# Mutating a minibinder against a lipocalin-like protein

The target is a lipocalin-like domain-containing protein from a Marinimicrobia bacterium.

Target sequence: MKLFTILFTLMMMSCTISNESVINGAWQYVSGNYKSDDSTTNITSDDVKSIKIYSNNHYSLITQFVSSDNFFAHSGLFNLDGESYTESFKIHKNTEKIGKSETFRYELNNNQLIISNDYMREVWEKIEE

Starting binder: MSLSVDEAIAPLKENIDDIKELTKDGVTVESAKTNDKYTRFSVYYKGHPFAELVKYPDGEVKLARSFEDVIGGN

Predicted starting complex, target first:
């Protein structure tokens, strides 16, 4: 039995896939469902273009609505813990958000990120290359 | 100059009940009556979801939601 073979296997298992590693890169907005007390609105990439970039513990987002020259941006820290996805705002269009956090449920695989709570569900798709 | 949410909804706050279909500057409104406390309106700009307004019985109209503020992890 070769000790180096066992050691390399354990190192690969310990250094392998985390959700923080899978989420790294650029993602584009595909769709969102947004609920209020008496309304549900579906928004798609035909209505808005948005890119969210993750690197290490940081994220950055820029969004532009197709119908206007307005854009929206925020960035800060993110954390994945179990089913929870948290954004901690360091830069935000809405300055009252700076220093605050928002936590969502998430589902993640190599090509799709879904972020949700009781009032919204967003689908993001990995941008390759 | 682009049309901001505040600029788009300002004229609606005065006249929302008198406008069943508003196409001024590409803004359209759909109403949804929900209860005896207020009426909620869905606002579209050039056919895209844009904002929601709420009118109270005293006639006051407020911005309830801007979709700029909710997309991307709000």
């Amino acid at each position: 039995m070769k000790l180096f073979t066992i050691l390399f296997t354990l190192m690969m298992m310990s250094c392998t896939i985390s959700n923080e590693s899978v989420i790294n890169g650029a993602w584009q907005y595909v769709s969102g469902n947004y609920k209020s007390d008496d309304s549900t609105t579906n928004i798609t990439s035909d209505d808005v273009k948005s890119i969210k970039i993750y690197s290490n513990n940081h994220y950055s987002l820029i969004t532009q609505f197709v119908s206007s020259d307005n854009f929206f941006a925020h960035s800060g820290l993110f954390n994945l813990d179990g089913e929870s996805y948290t954004e901690s705002f360091k830069i935000h269009k809405n300055t009252e958000k700076i220093g605050k956090s928002e936590t969502f449920r998430y589902e993640l695989n190599n090509n799709q990120l879904i972020i949700s709570n009781d009032y919204m569900r967003e689908v993001w798709e990995k941008i390759e290359e | 100059m682009s049309l901001s949410v505040d600029e788009a909804i300002a004229p609606l706050k005065e006249n929302i009940d008198d406008i069943k279909e508003l196409t001024k500057d590409g803004v359209t409104v759909e109403s949804a009556k929900t209860n005896d406390k207020y009426t909620r309106f869905s606002v579209y700009y050039k056919g895209h979801p844009f904002a929601e307004l709420v009118k109270y019985p005293d006639g006051e109209v407020k911005l309830a939601r801007s979709f700029e503020d909710v997309i991307g992890g709000n």

All structures and binding effects described here are inferred by computation, not observed.

## 1. L3K+R40N+Y45W+F67L

Adding L3K+R40N+Y45W+F67L to the binder should weaken binding. In the starting design, which is the first baseline, Arg40 on the binder's second strand forms a salt bridge with target Asp38, and Phe67 on its second helix lies against target Thr41, Ile43 and Phe65. Asparagine removes the charge and leucine the aromatic ring, but the mutant has no reliable pose, and no single mutation can be blamed.

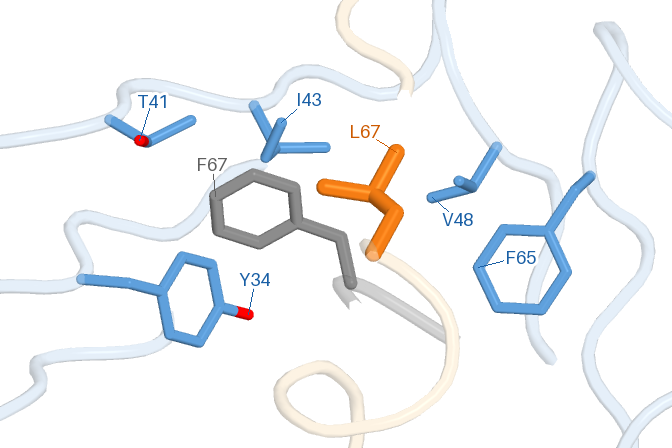
F67L near target Tyr34, Thr41, Ile43 and Phe65, with the old side chain gray, the new one orange and target residues blue. Here and below, any dashes link polar atoms that lie close in one sampled model; some don't hold up in repeat predictions, and the text doesn't count them.

## 2. H48F+E52Y+V70I+I71V

H48F+E52Y+V70I+I71V is predicted to be a far worse binder. His48 and Glu52, on the binder's third strand, originally hydrogen-bond to target Asp47 and Ser39, while its helical Val70 and Ile71 both meet target Tyr34. Phenylalanine cannot replace the histidine's bond, but without a credible model of the complex the four effects cannot be separated.

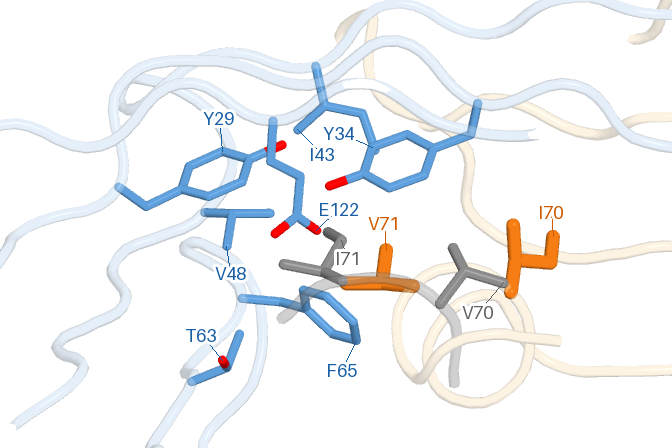
I71V and V70I beside target Tyr29, Tyr34, Ile43, Val48 and Phe65.

## 3. F67S

Predicted binding after F67S is on par with the baseline. The serine gives up target Thr41 and Ile43, stays against Phe65 and hydrogen-bonds to Asn70. The binder also shifts, trading contacts elsewhere. An aromatic ring thus appears dispensable here, and the baseline stays unchanged.

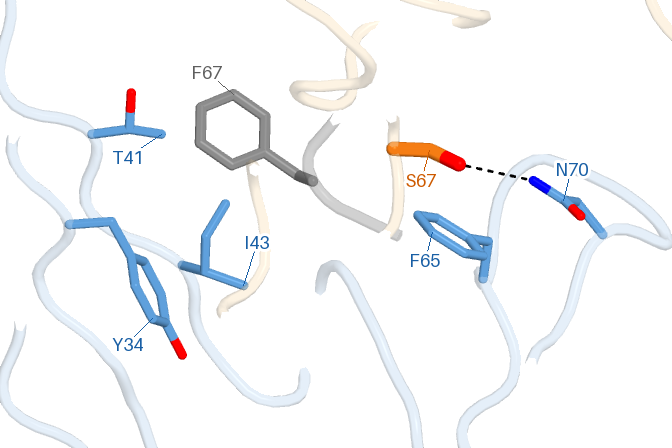
F67S among target Thr41, Ile43, Phe65 and Asn70.

## 4. P49A

With P49A, modelled binding gets worse. Pro49, on the binder's third strand, rests its ring on target Thr41 and Ile43. Alanine offers less nonpolar surface and frees the backbone, either of which might explain why the mutant finds no dependable placement.

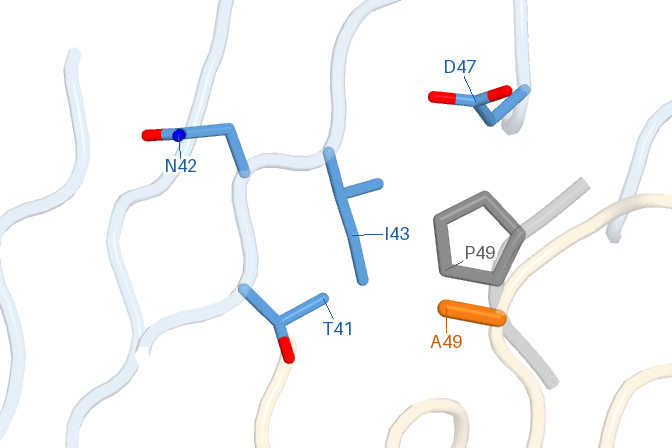
P49A opposite target Thr41, Ile43 and Asp47.

## 5. D18G+K33Y+F67M+N74H

As a variant of the baseline, D18G+K33Y+F67M+N74H is predicted to be a stronger binder. The pose shifts, and Tyr33 on the binder's first strand leans on target Asp38, where lysine had no lasting contact. The flexible Met67 keeps target Ile43 and Phe65 but releases Thr41. The binder's terminal His74 only grazes target Glu102, and its loop position 18 has no steady partner before or after. The credit belongs to the group, and all four mutations enter the baseline.

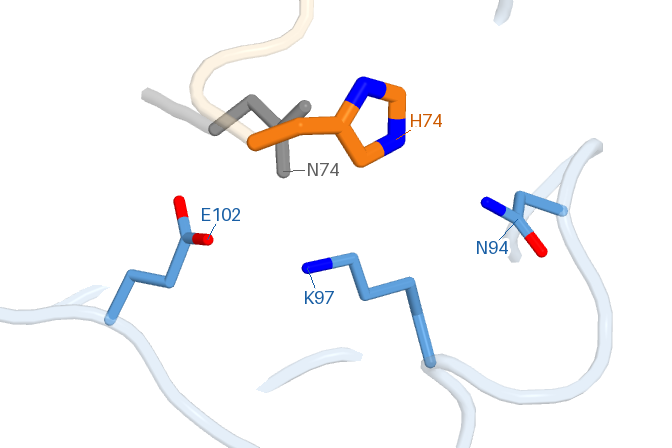
N74H near target Asn94, Lys97 and Glu102, with the old binder laid onto the new pose.

## 6. R65E

Introducing R65E should make binding weaker. Arg65, on the binder's fourth strand, skims target Lys35, Ser36, Ser39 and Thr41, whereas glutamate reaches only Ser36. The adjoining target loop carries Asp37 and Asp38, so a negative charge may be unwelcome.

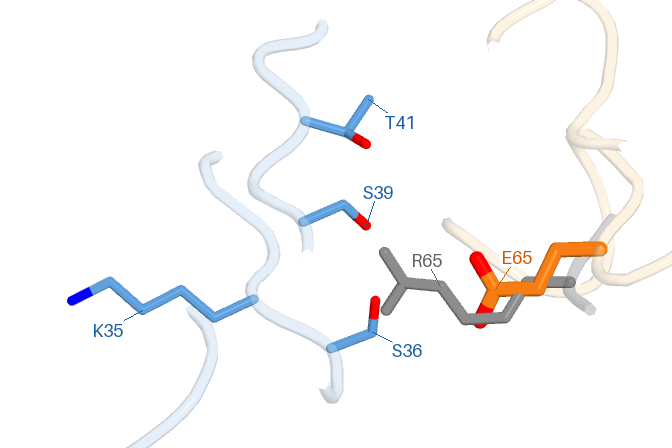
R65E alongside target Lys35, Ser36, Ser39 and Thr41.

## 7. D17E

D17E is probably a neutral change, according to the prediction. This binder loop position goes from brushing target Asn70 to making a backbone hydrogen bond with it. The charge is conserved and the new bond brings no evident benefit, so Asp17 is retained.

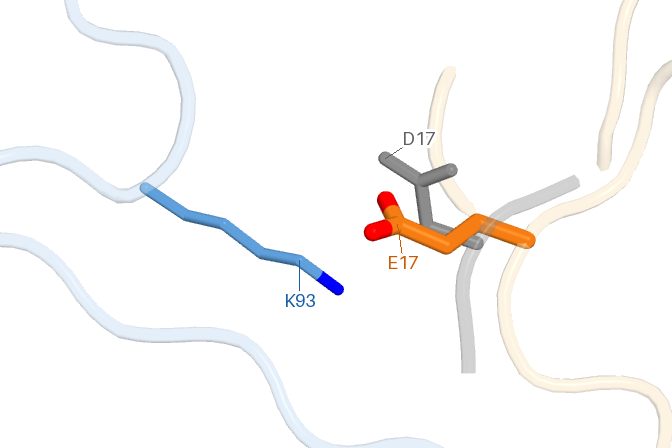
D17E near target Lys93.

## 8. I71V

Computed binding after I71V is better than that of the baseline. Binder Ile71 contacts target Tyr34, Val48 and Phe65. Valine, although a carbon smaller, keeps these and adds Tyr29 and Ile43, while binder Arg65 gains hydrogen bonds to the backbone of target Tyr34 and Lys35. The smaller side chain plausibly seats the helix better in this hydrophobic patch. Val71 is carried forward, a benefit that was hidden in design 2, with its other mutations and earlier baseline.

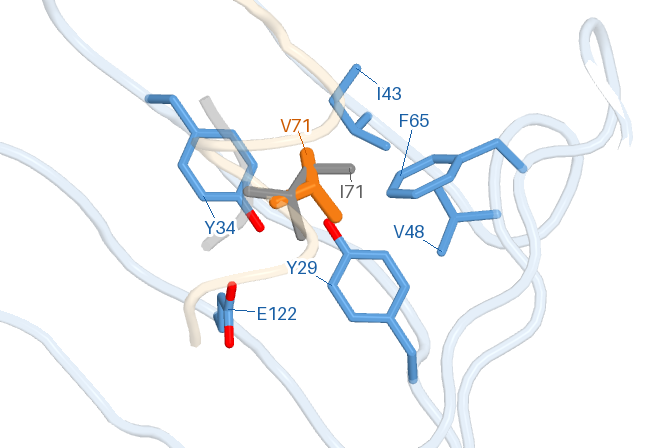
I71V amid target Tyr29, Tyr34, Ile43, Val48 and Phe65.

## 9. P49K

When it comes to P49K, predicted binding declines. Lysine touches and hydrogen-bonds to target Thr41 but abandons Ile43, and binder Arg65 loses its bond to the target's Lys35 backbone. Together with the alanine result, this suggests that the site prefers proline's compact, nonpolar ring.

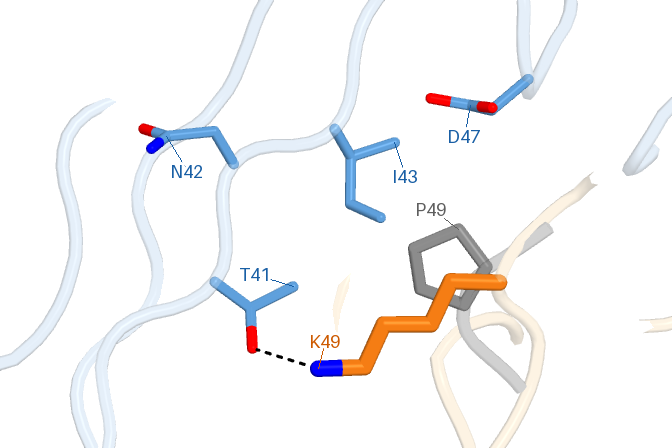
P49K facing target Thr41, Ile43 and Asp47.

## 10. G72H

The G72H variant is expected to be a weaker binder than the baseline. Gly72, on the binder's second helix, hydrogen-bonds through its backbone to target His74. Histidine instead contacts target Leu61, Thr63, Phe65 and Phe72 and bonds to Thr63, while binder Arg65 loses its bonds to the target's Tyr34 and Lys35 backbone. The added bulk seems to displace interactions worth more than those it creates.

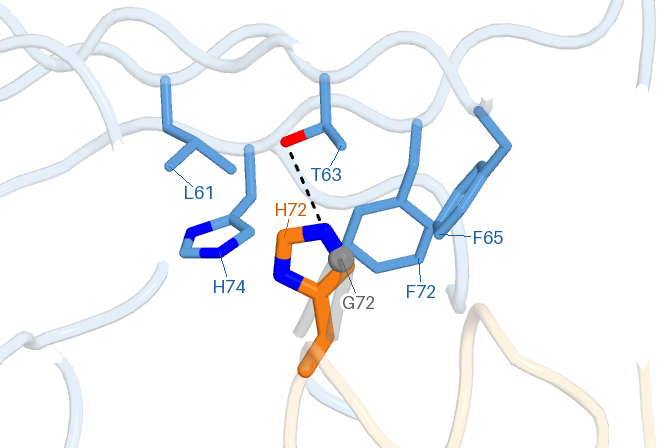
G72H against target Leu61, Thr63, Phe65, Phe72 and His74.

## 11. A32V

Adding A32V should make binding tighter. On the binder's first strand, alanine has no steady target contact, and valine only brushes target Asp38 and Ser39. Such light contact hardly explains the gain, though valine's preference for β-strands may help steady the sheet. Val32 joins the baseline.

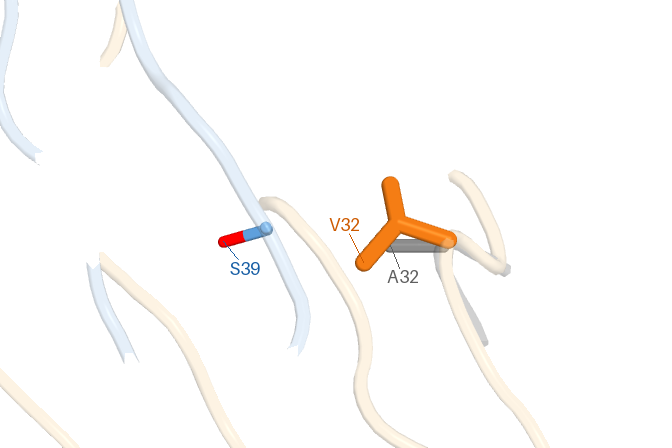
A32V next to target Ser39.

## 12. I19D+Y45W+P49R+F50Y

I19D+Y45W+P49R+F50Y is predicted to bind far worse. In the baseline, the binder's Tyr45 rests on target Ser67 and its Pro49 on Thr41 and Ile43, while its Ile19 and Phe50 make only glancing contacts. The mutant cannot be placed with confidence. Losing the proline is a reasonable suspect, given designs 4 and 9, but the other mutations may contribute.

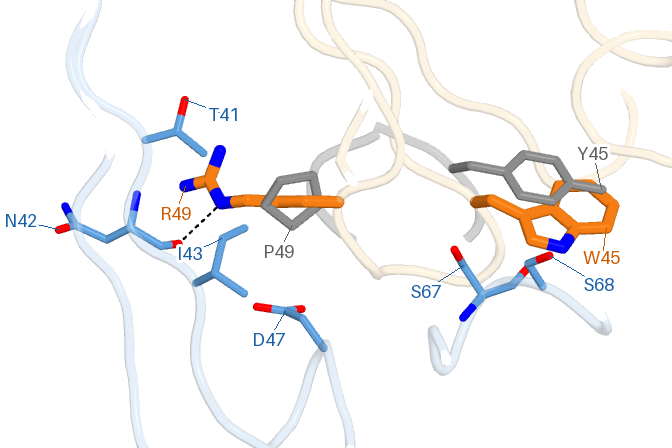
P49R and Y45W with target Thr41, Ile43, Asp47, Ser67 and Ser68.

## 13. L12A+T28V+V71I+H74Q

Modelled binding after L12A+T28V+V71I+H74Q falls below the baseline. Binder positions 12 and 28 have no steady target contact, but Ile71 loses target Tyr29 and Val48. In the current baseline, binder His74 nestles against target Tyr34, Phe104, Met120 and Glu122, with a backbone hydrogen bond to Lys52; glutamine merely grazes Lys97. Either loss could matter.

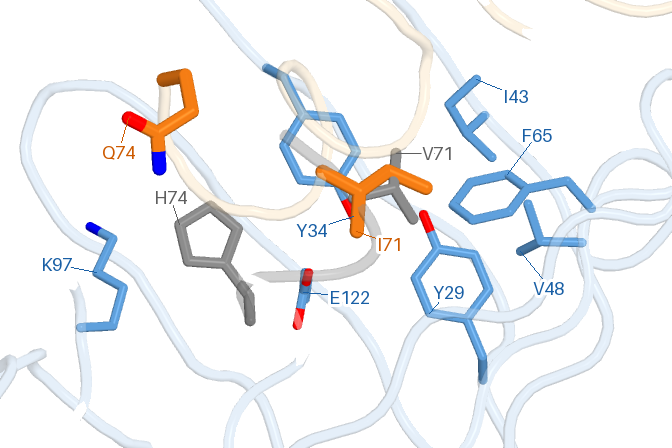
V71I and H74Q with target Tyr29, Tyr34, Val48, Lys97 and Glu122.

## 14. E52I+R65Q+E68Q+H74N

With E52I+R65Q+E68Q+H74N, predicted binding stays about where it was. Binder Ile52 cannot make glutamate's hydrogen bonds to target Ser36 and Ser39, and Asn74 leaves the histidine's site for target Phe72. However, binder Gln65 keeps the bond to the target's Lys35 backbone, and Gln68 preserves those to target Ser68 and Asn70. Binder Arg40 switches its salt bridge from target Asp38 to Asp37 and gains bonds to Ser36. Gains may offset losses, and the baseline stands.

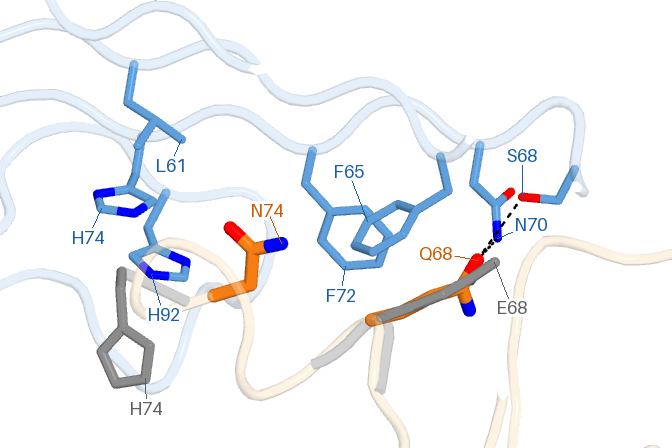
H74N and E68Q near target Phe65, Ser68, Asn70 and Phe72, with the old binder laid onto the new pose.

## 15. F50L

As a variant of the baseline, F50L is computed to bind more weakly. Phe50, on the binder's third strand, lightly touches target Ser67 and Ser68, and leucine reaches only Ser67. So small a change in contact explains little; the ring may instead support the binder's own fold.

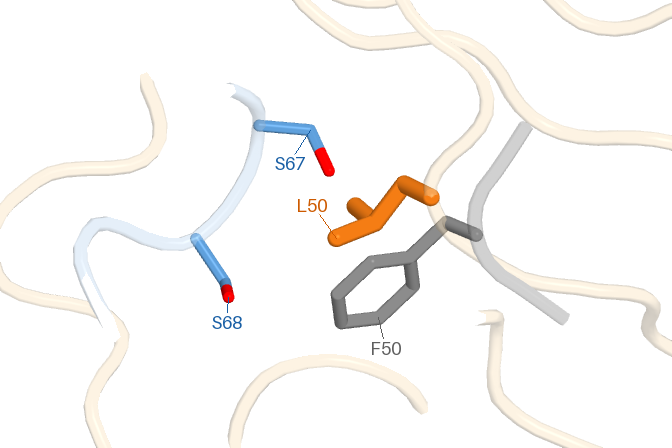
F50L beside target Ser67 and Ser68.

## 16. V70I

Introducing V70I should loosen binding. The longer side chain on the binder's second helix keeps target Tyr34 and adds Thr41. Meanwhile, binder Pro49 loses Thr41, and binder Tyr45 and His48 lose target Ser67. The extra carbon may nudge the binder's sheet out of position.

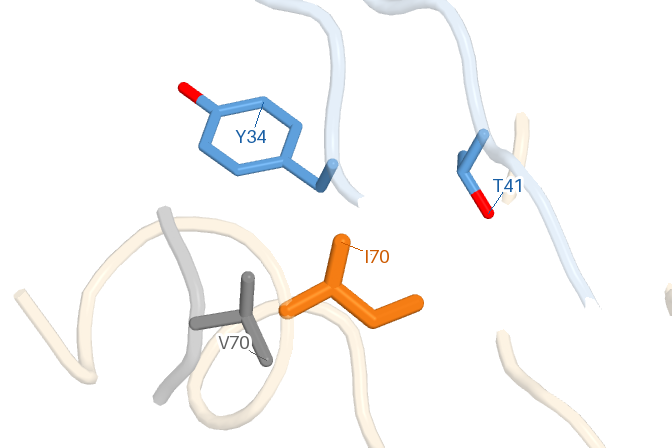
V70I by target Tyr34 and Thr41.

## 17. V71I

V71I is predicted to give a far worse binder. Isoleucine holds most of the hydrophobic patch but loses target Tyr29. Binder Pro49 also parts from target Thr41, and the hydrogen bonds from binder Glu52 to target Ser36 and from binder Arg65 to the target's Tyr34 backbone disappear. This reversal of design 8 supports the inference that one extra carbon here disturbs the wider interface.

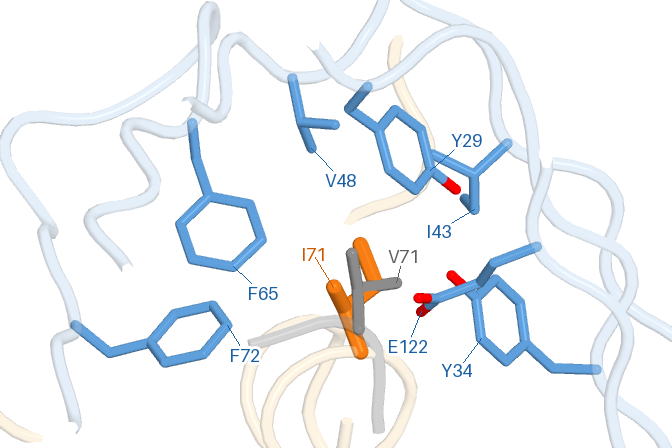
V71I among target Tyr29, Tyr34, Ile43, Val48 and Phe65.

## 18. R65D

Predicted binding after R65D is far worse than that of the baseline. Binder Arg65 lies along target Tyr34 and Ser36 and hydrogen-bonds to the backbone of Tyr34 and Lys35; with aspartate, no trustworthy pose emerges. Both acids tried here do poorly, whereas glutamine is tolerated within design 14. The site seems to want a long hydrogen-bond donor without negative charge.

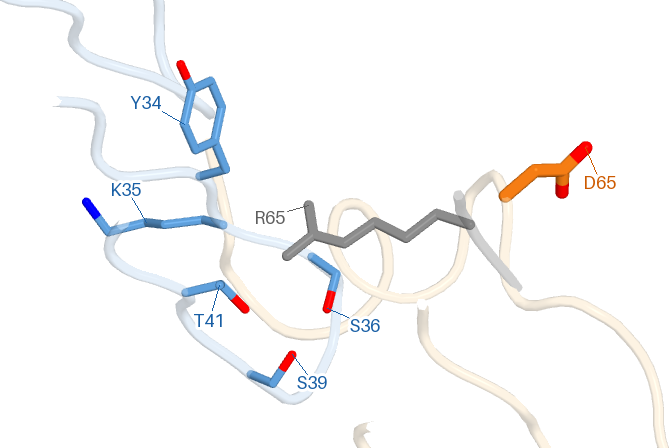
R65D near target Tyr34, Lys35, Ser36 and Ser39, with the variant laid onto the earlier design's pose.

## What the target asks of a binder

The best design overall is design 11, which carries D18G+A32V+K33Y+F67M+I71V+N74H. It is predicted to bind far better than the starting binder, with a confidently modelled interface.

Final binder: MSLSVDEAIAPLKENIDGIKELTKDGVTVESVYTNDKYTRFSVYYKGHPFAELVKYPDGEVKLARSMEDVVGGH

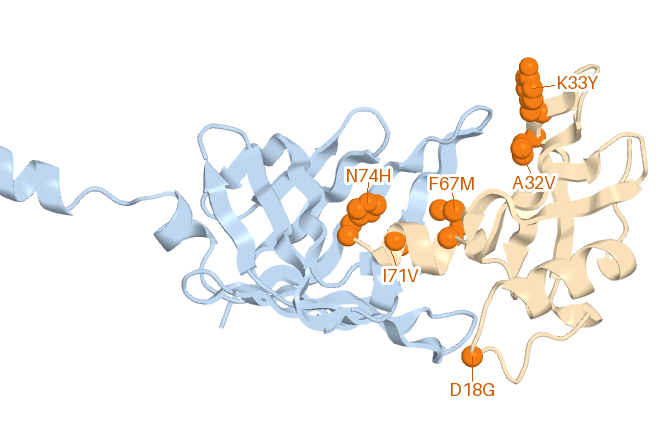
The final complex, with the target pale blue, the binder pale orange and side chains that differ from the start as orange spheres.

The predictions favor compact side chains against the target's hydrophobic patch of Tyr29, Tyr34, Ile43, Val48 and Phe65. On the binder's second helix, that means valine at 70 and 71, followed by glycine at 72, whose backbone bonds to target His74. On the binder's sheet, Pro49 covers target Thr41 and Ile43, and Phe50 and Val32 are preferred for reasons their contacts leave unclear. Binder position 67 is more permissive: the final methionine meets target Tyr34, Thr41 and Ile43, but serine earlier matches phenylalanine.

Around the patch, the models favor a donor such as arginine at binder position 65 for the target's Tyr34 and Lys35 backbone. Binder Tyr33, Tyr38 and Arg40 gather around target Asp38, and binder His48 bonds to target Asp47. The binder's Glu52, Glu68 and His74 add further contacts, but can be replaced together, alongside R65Q, at little predicted cost.

The predictions argue against acids at binder position 65, replacing Pro49, and extra bulk at 70, 71 or 72, even when the larger side chain makes new contacts of its own.